Minibinder design against a Chloroflexota pyridoxamine 5'-phosphate oxidase N-terminal domain-containing protein

Target sequence: MWLGVFTMVQMTMKDIEVFLSEPRTATFATVSPNQIPQLTTVWFLYDQKIFYFGIERSSVKYKNIKKNSNIAACIDGDFPDSRTLVVYGKAELIEVETPESEKIQWELIVKYHETEQQARDYQNVILTDLDLVLIKLEPTKIIAMDFNKNNLK

Starting binder sequence: SVEELIDKISKKSGGDPRVDELLDKLAAMAQDPRATFRQVAAVADEIIGINPDLRVEAVKLAMAIRGPNF

Co-folded model of the target and the binder:
Amino acid sequence: MWLGVFTMVQMTMKDIEVFLSEPRTATFATVSPNQIPQLTTVWFLYDQKIFYFGIERSSVKYKNIKKNSNIAACIDGDFPDSRTLVVYGKAELIEVETPESEKIQWELIVKYHETEQQARDYQNVILTDLDLVLIKLEPTKIIAMDFNKNNLK
Amino acid sequence: SVEELIDKISKKSGGDPRVDELLDKLAAMAQDPRATFRQVAAVADEIIGINPDLRVEAVKLAMAIRGPNF
């Protein structure tokens, strides 16, 4: 009885694309030189099956990645949405200095703002003082489960 | 801090009751883990709409309440 109510369903690729297009926060994991996980809450862009994150060059995240490029991120739905996605892979560090990297950074900013003016305010007030680097993550593994969907048995 | 930015905005507004009402809403959202950045930023935009001179402080407050880590 209990087991039949809560069967988990793996999300389809289309379900994943919709879930990640929404302005959700991710819990981002790096590994310190002492082999200790470090977790922070970040924004992300998912585009053409690639994850992008923005970090500051002076951050602990950046220092950890320079020594160990293995990273992970976890994205949960907002209660009562019970979807969960975990992604693993190696970080590629990208300087924001080409039209392509600038476009990715801008799209990441826009994702989390309702208007272009809000996004521009964020860029001008917050990002101007930061030395930002992009992390590109091509997933080696994705685990995406939907606990909101039940299989009838 | 969130409290310091709230006090700064209220003072800079000259204690405008419309701004203070929105600051109360932001303070409540800071305590509500379900409040999203988009919701917080929308309230900060209302403050900016009332008094554009508060733009810098209002954006910083929204980020302090629910912005990401870098």

All structures and binding effects described here are computed, not measured.

Design 1. The binder mutations R34N and N69H together are inferior to the starting design by the score. Position 34 has no steady target contact with either residue. In the binder's terminal loop, His69 keeps the packing on target Thr40 and the backbone pairing with Thr41, but loses the additional hydrogen bond Asn69 makes to the Thr41 backbone. That loss may contribute. The starting design remains the baseline.

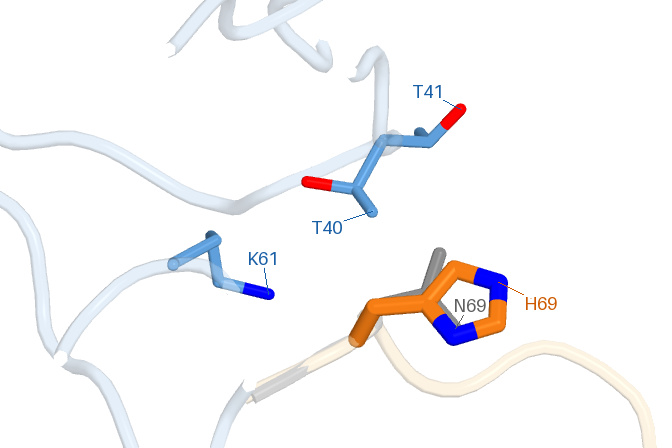
N69H near target Thr40, Thr41 and Lys61, with the old side chain gray, the new one orange and target residues blue. These views use one predicted model apiece and draw its polar contacts as dashes; the description keeps to bonds found in a majority of the models.

Design 2. With F37M and F70I, the modelled interface deteriorates. Binder Phe37, in helix 3, rests against target Trp43 and His113, whereas Met37 finds no steady partner. At the binder's C-terminus, Phe70 lies among target Tyr122, Leu127, Leu130 and Leu132. Ile70 shifts to Ile55 and Glu56 and loses the backbone hydrogen bond to Lys61. Both replacements are hydrophobic, so ring shape probably matters at one or both sites.

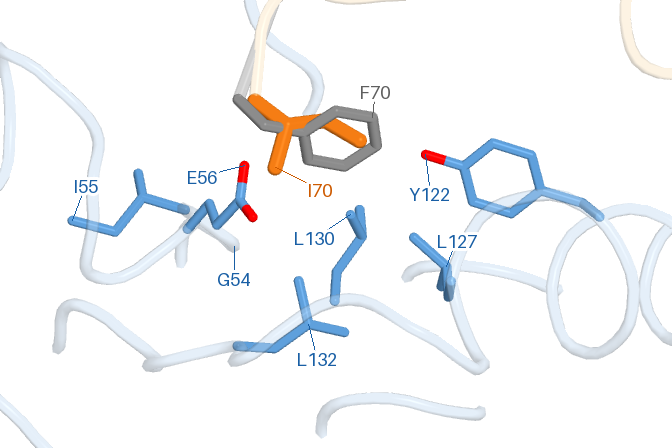
F70I with target Ile55, Glu56, Tyr122 and nearby leucines.

Design 3. G67I with P68S is far inferior by the score. In the baseline's terminal loop, Gly67 grazes target Trp43 and Pro68 packs against Val42 and Trp43. The variant cannot be placed reliably on the target, so there are no new contacts to read. Glycine permits unusual backbone angles and proline restricts them, so replacing both may disrupt the loop's shape.

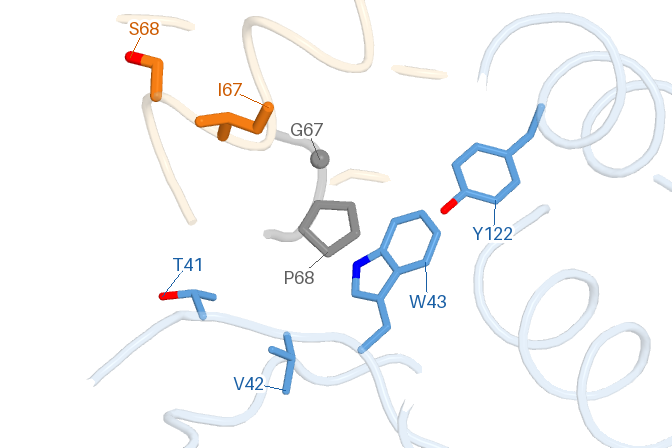
G67I and P68S laid onto the baseline's pose, near target Thr41, Val42 and Trp43.

Design 4. F37R and P68I make the modelled interface deteriorate sharply, again leaving the binder's placement uncertain. The mutations remove the two binder rings that lie against target Trp43. Isoleucine preserves proline's nonpolar character but not its backbone constraint, and arginine brings charge to an aromatic patch. Either could be responsible.

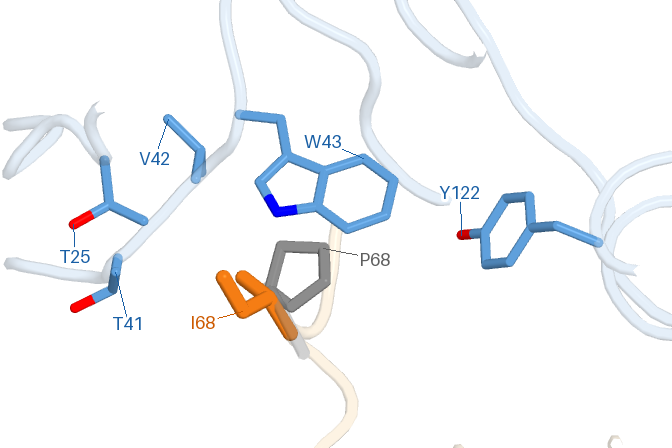
P68I near target Thr41, Val42, Trp43 and Tyr122.

Design 5. Pairing F37R with F70N gives a design far inferior by the score. Binder Arg37 still touches target Trp43 and hydrogen-bonds to the Tyr112 backbone, but leaves His113. Binder Asn70 makes backbone hydrogen bonds with target Glu56 and Lys61, yet keeps only Leu132 of the old hydrophobic partners. The new polar contacts apparently cannot repay the lost packing.

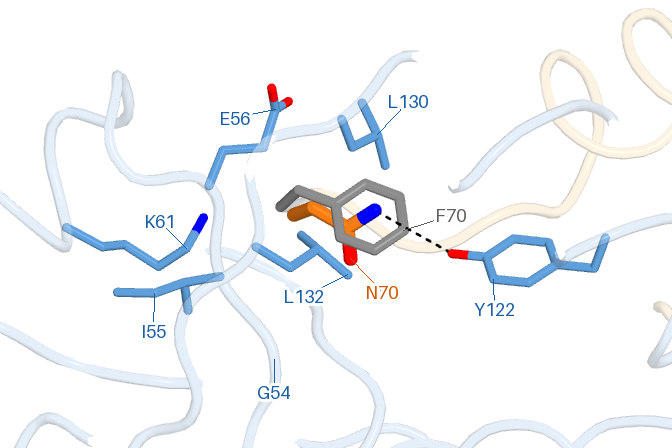
F70N with target Glu56, Lys61, Tyr122, Leu130 and Leu132.

Design 6. With F37Y alone, the modelled interface improves. Binder Tyr37 keeps the ring contacts with target Trp43 and His113 and adds a hydrogen bond to His113. Tyrosine differs from phenylalanine only by a hydroxyl, so the likely benefit is a polar contact gained without sacrificing packing. This design becomes the baseline.

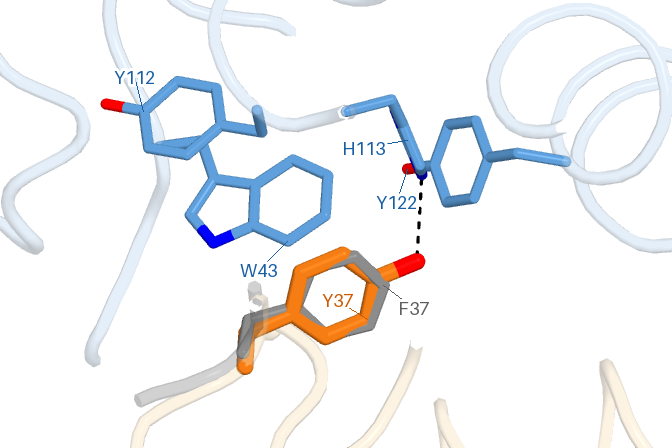
F37Y among target Trp43, Tyr112, His113 and Tyr122.

Design 7. The combination of A42R and N69D is superior by the score. In binder helix 3, Ala42 only brushes target Gln118, while the longer Arg42 forms a salt bridge with Glu114. Binder Arg38 also pairs with Glu114, giving up Pro23 and the Lys111 backbone. Binder Asp69 retains the Thr40 packing and Thr41 backbone pairing, and trades the additional Thr41 hydrogen bond for a salt bridge with target Lys61. Each mutation meets an opposite charge, though their contributions cannot be separated. Both join the baseline.

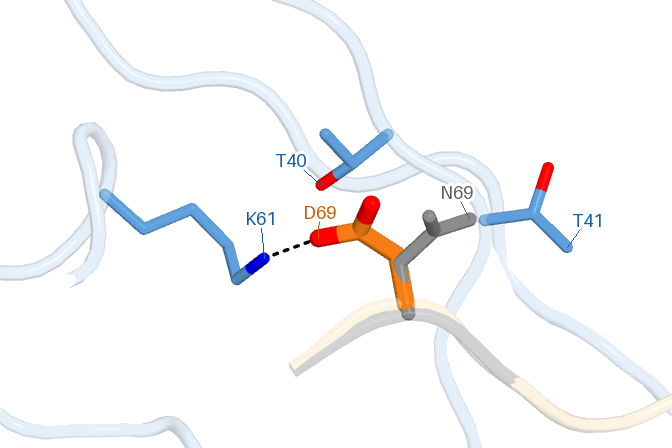
N69D beside target Thr40, Thr41 and Lys61.

Design 8. Under Y37F and V59H, the modelled interface deteriorates greatly. Restoring binder Phe37 removes the hydrogen bond to target His113, undoing the gain of design 6. In binder helix 4, His59 touches the same target residues as Val59 (Asp121, Val125 and Ile126), but a larger, polar ring may fit them less well. Nearby, binder Arg55 stops packing on Asp121, and Arg38 loses its salt bridge to Glu114.

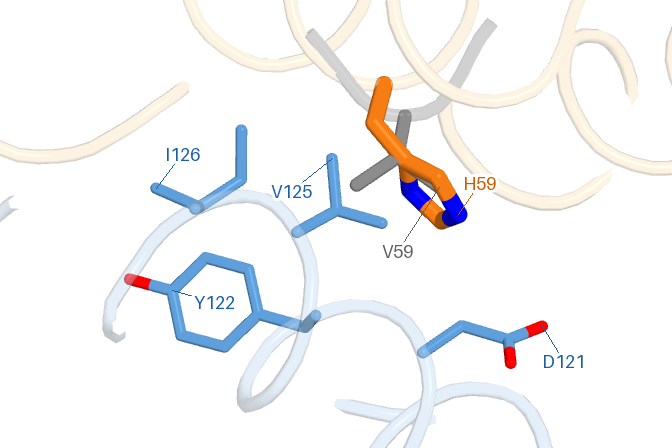
V59H against target Asp121, Tyr122, Val125 and Ile126.

Design 9. D45N plus F70A proves far inferior by the score. In binder helix 3, Asn45 removes a negative charge close to target Asp121, but also loses Asp45's hydrogen bond to Gln118. Binder Ala70 keeps the backbone bonds to target Glu56 and Lys61, while all packing on Ile126, Leu127, Leu130 and Leu132 disappears. The Asp69 and Arg38 salt bridges go too. The emptied hydrophobic patch is a plausible cause, and it could mask any benefit from removing the charge.

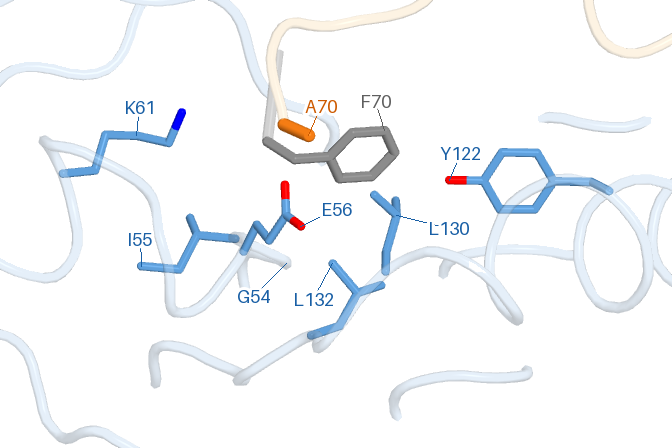
F70A with target Glu56, Lys61, Tyr122, Leu130 and Leu132.

Design 10. A41L leaves the modelled interface about as good as before. Binder Ala41, in helix 3, scarcely reaches target Gln118, whereas Leu41 packs against it. Meanwhile, binder Arg38 loses its salt bridge to target Glu114, and Arg42 loses its packing there. Gains and losses may cancel, and the baseline keeps alanine.

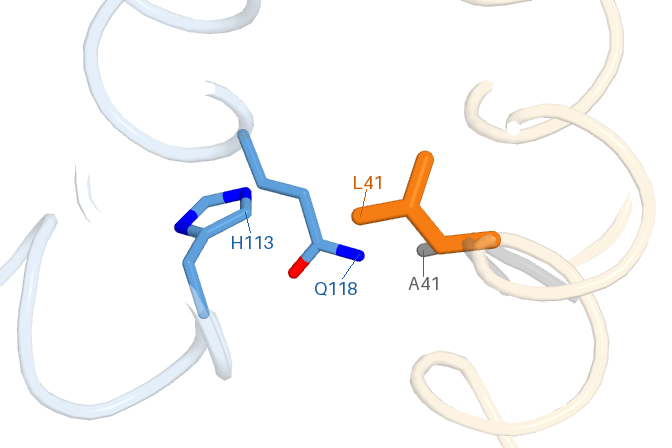
A41L near target His113 and Gln118.

Design 11. A41H together with V59L is inferior by the score. Binder His41 packs on target Gln118 as leucine did, with the same losses at Glu114, and binder Asp45 also stops packing on Gln118. Binder Leu59 holds target Asp121 and Val125 but misses Ile126. Since position 41 tolerates a larger residue in design 10, suspicion leans toward the lost fit of the compact valine, although histidine could carry its own cost.

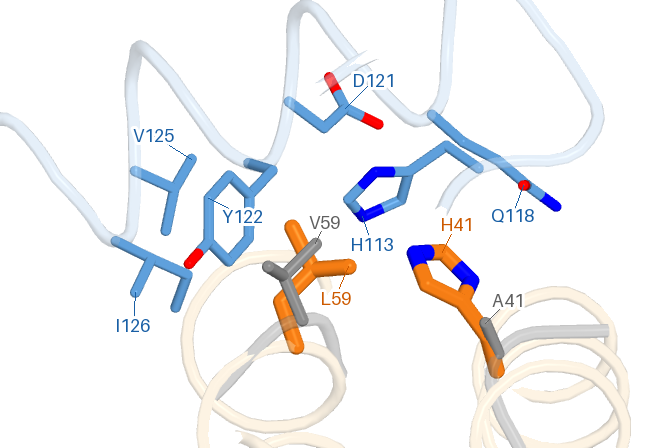
V59L and A41H along target His113, Gln118, Asp121, Val125 and Ile126.

Design 12. R42L and K60F cause a large deterioration of the modelled interface. Binder Leu42 still touches target Glu114 but cannot form a salt bridge. In helix 4, binder Phe60 extends the contact of Lys60 from target Val125 to Ile126, while binder Asp45 loses its hydrogen bond to Gln118. The added hydrophobic contact does not appear to compensate for the lost polar ones.

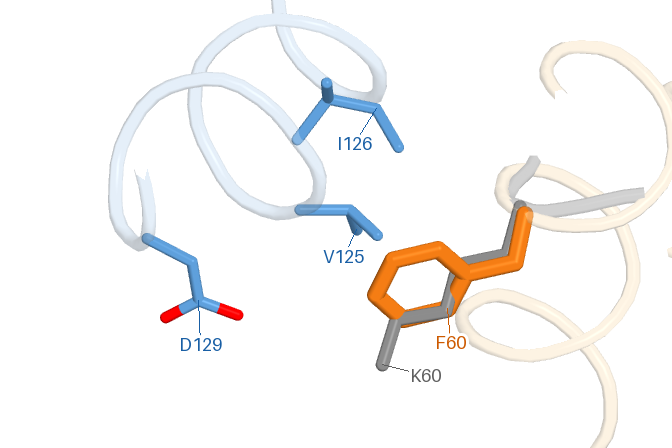
K60F near target Val125, Ile126 and Asp129.

Design 13. By the score, Y37V with I48V is far inferior. Binder Val37 reaches target Trp43 but neither packs against nor bonds to His113. In the same helix, shortening binder Ile48 removes only a marginal contact with target Asp121. The contacts point mainly to the missing tyrosine, though I48V could also disturb the binder's own packing.

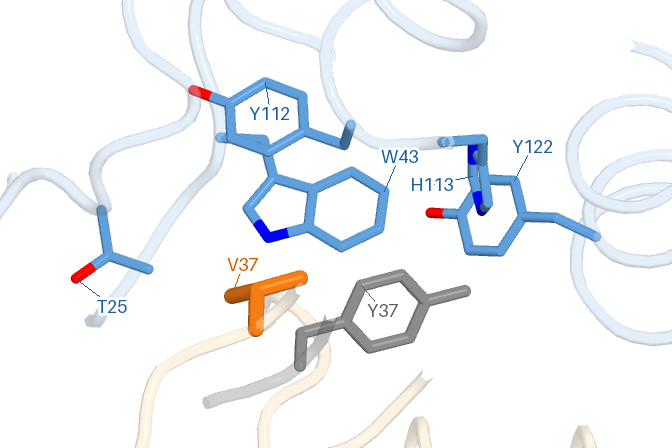
Y37V among target Trp43, Tyr112, His113 and Tyr122.

Design 14. V56M is essentially level with the baseline by the score. In binder helix 4, Val56 packs on target Val125, while the longer, more flexible Met56 only skims it. This contact therefore seems to contribute little, and valine stays.

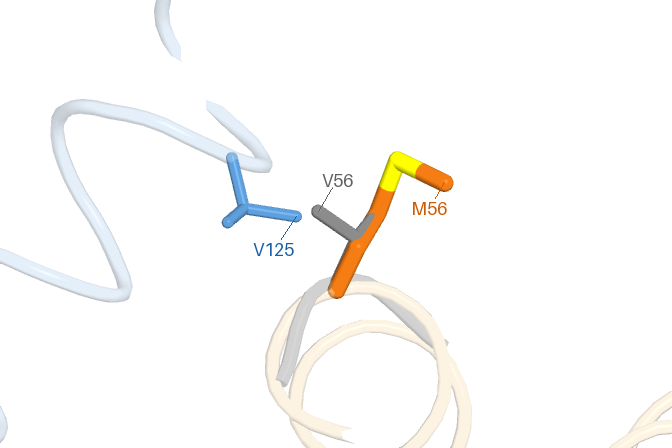
V56M beside target Val125.

Design 15. When K60I is combined with D69F, the modelled interface deteriorates severely. Binder Ile60 touches target Val125 just as lysine does. Binder Phe69, however, loses the Lys61 salt bridge, the Thr41 backbone pairing and the Thr40 packing, retaining only glancing contacts with the target. Neighbouring binder Phe70 loses its backbone bond to Glu56. A bulky nonpolar ring probably dislodges the tail from this polar site.

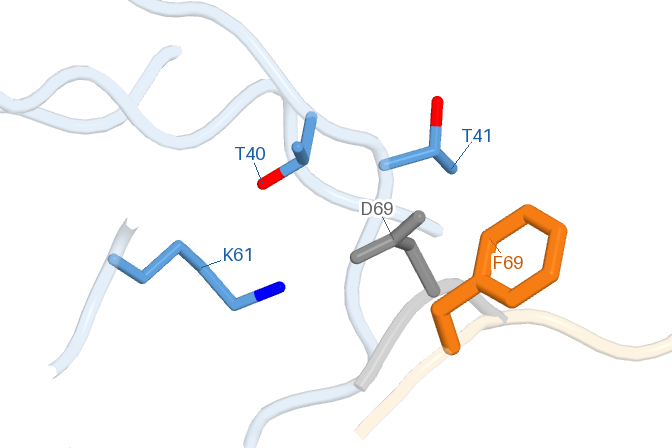
D69F near target Thr40, Thr41 and Lys61.

Design 16. M63H and F70H yield a design superior by the score. In binder helix 4, His63 keeps methionine's packing on target Tyr122 and Ile126 and adds a hydrogen bond to Tyr122. Binder His70 also bonds to Tyr122, keeping the backbone bonds to Glu56 and Lys61 and the packing on Leu127 and Leu130, though not on Ile126 or Leu132. Binder Tyr37 now touches Tyr122 as well, while Asp45 loses its bond to Gln118. Histidine seems to suit this patch by offering both a flat ring and polar nitrogens. Neither mutation can be credited alone, and both enter the baseline.

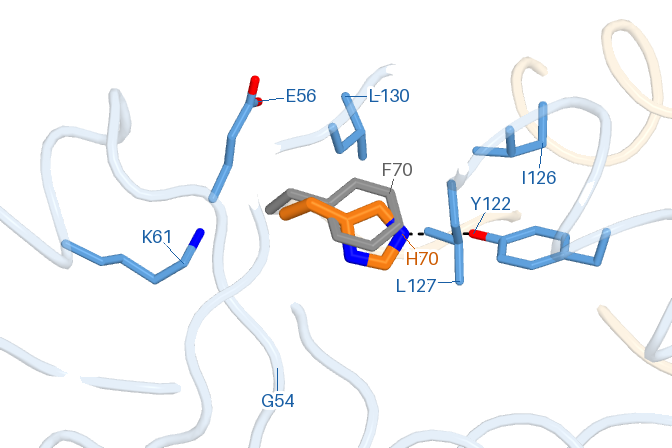
F70H with target Glu56, Lys61, Tyr122, Leu127 and Leu130.

Design 17. P68Y on its own is far inferior by the score. Binder Tyr68 gives up target Val42 but packs on Trp43, Gly54, Tyr122, Leu130 and Leu132, and its backbone hydrogen-bonds to Trp43 and Tyr122. Its neighbours suffer: binder Asp69 leaves target Thr40, and His70 loses its backbone bond to Glu56. Despite the wider contact, tyrosine probably distorts a loop that proline holds in shape, consistent with designs 3 and 4.

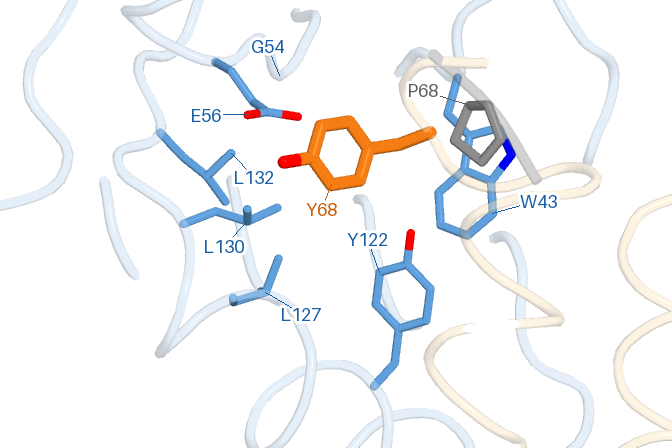
P68Y among target Trp43, Gly54, Tyr122, Leu130 and Leu132.

The best design overall is design 16, which carries F37Y, A42R, M63H, N69D and F70H. It is far superior to the start by the score, and its interface is predicted with confidence.

Final binder sequence: SVEELIDKISKKSGGDPRVDELLDKLAAMAQDPRATYRQVARVADEIIGINPDLRVEAVKLAHAIRGPDH

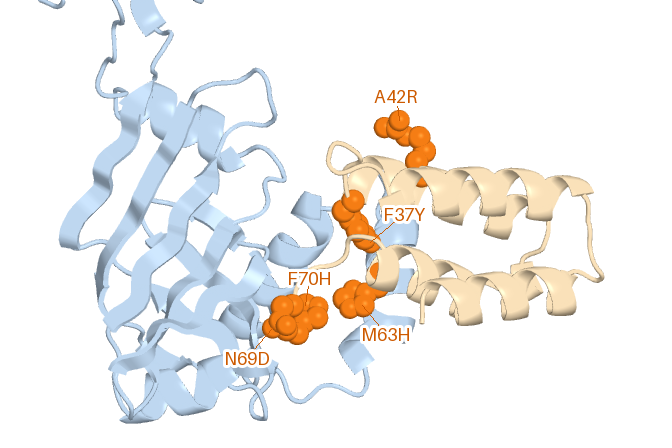
The final complex, with the target pale blue, the binder pale orange and side chains that differ from the start as orange spheres.

The predictions favor a binder that combines ring packing with well-placed polar groups. At binder position 37, they favor tyrosine, which lies against target Trp43 and hydrogen-bonds to His113. Around target Tyr122, they favor the histidine pair at binder positions 63 and 70, which adds hydrogen bonds while still covering Ile126, Leu127 and Leu130.

In the binder's tail, the models prefer Pro68 against target Val42 and Trp43, with Gly67 best left in place. The backbone of positions 69 and 70 should stay bonded to target Thr41, Glu56 and Lys61. Complementary charges are also favored: binder Asp69 for target Lys61, and Arg38 and Arg42 for Glu114. Along helix 4, binder Arg55 pairs with target Asp121 throughout the baselines, and compact Val59 suits Val125 and Ile126. Positions 41 and 56 tolerate leucine and methionine, respectively, without predicted gain.

The predictions argue against replacing Pro68, removing the ring at 37 or 70, putting a bulky hydrophobic residue at 69, enlarging Val59 or giving up the charge at 42. Apart from the proline, these warnings rest on paired mutations and are less certain. Extra contact seems worthwhile only when it preserves the packing and backbone bonds already in place.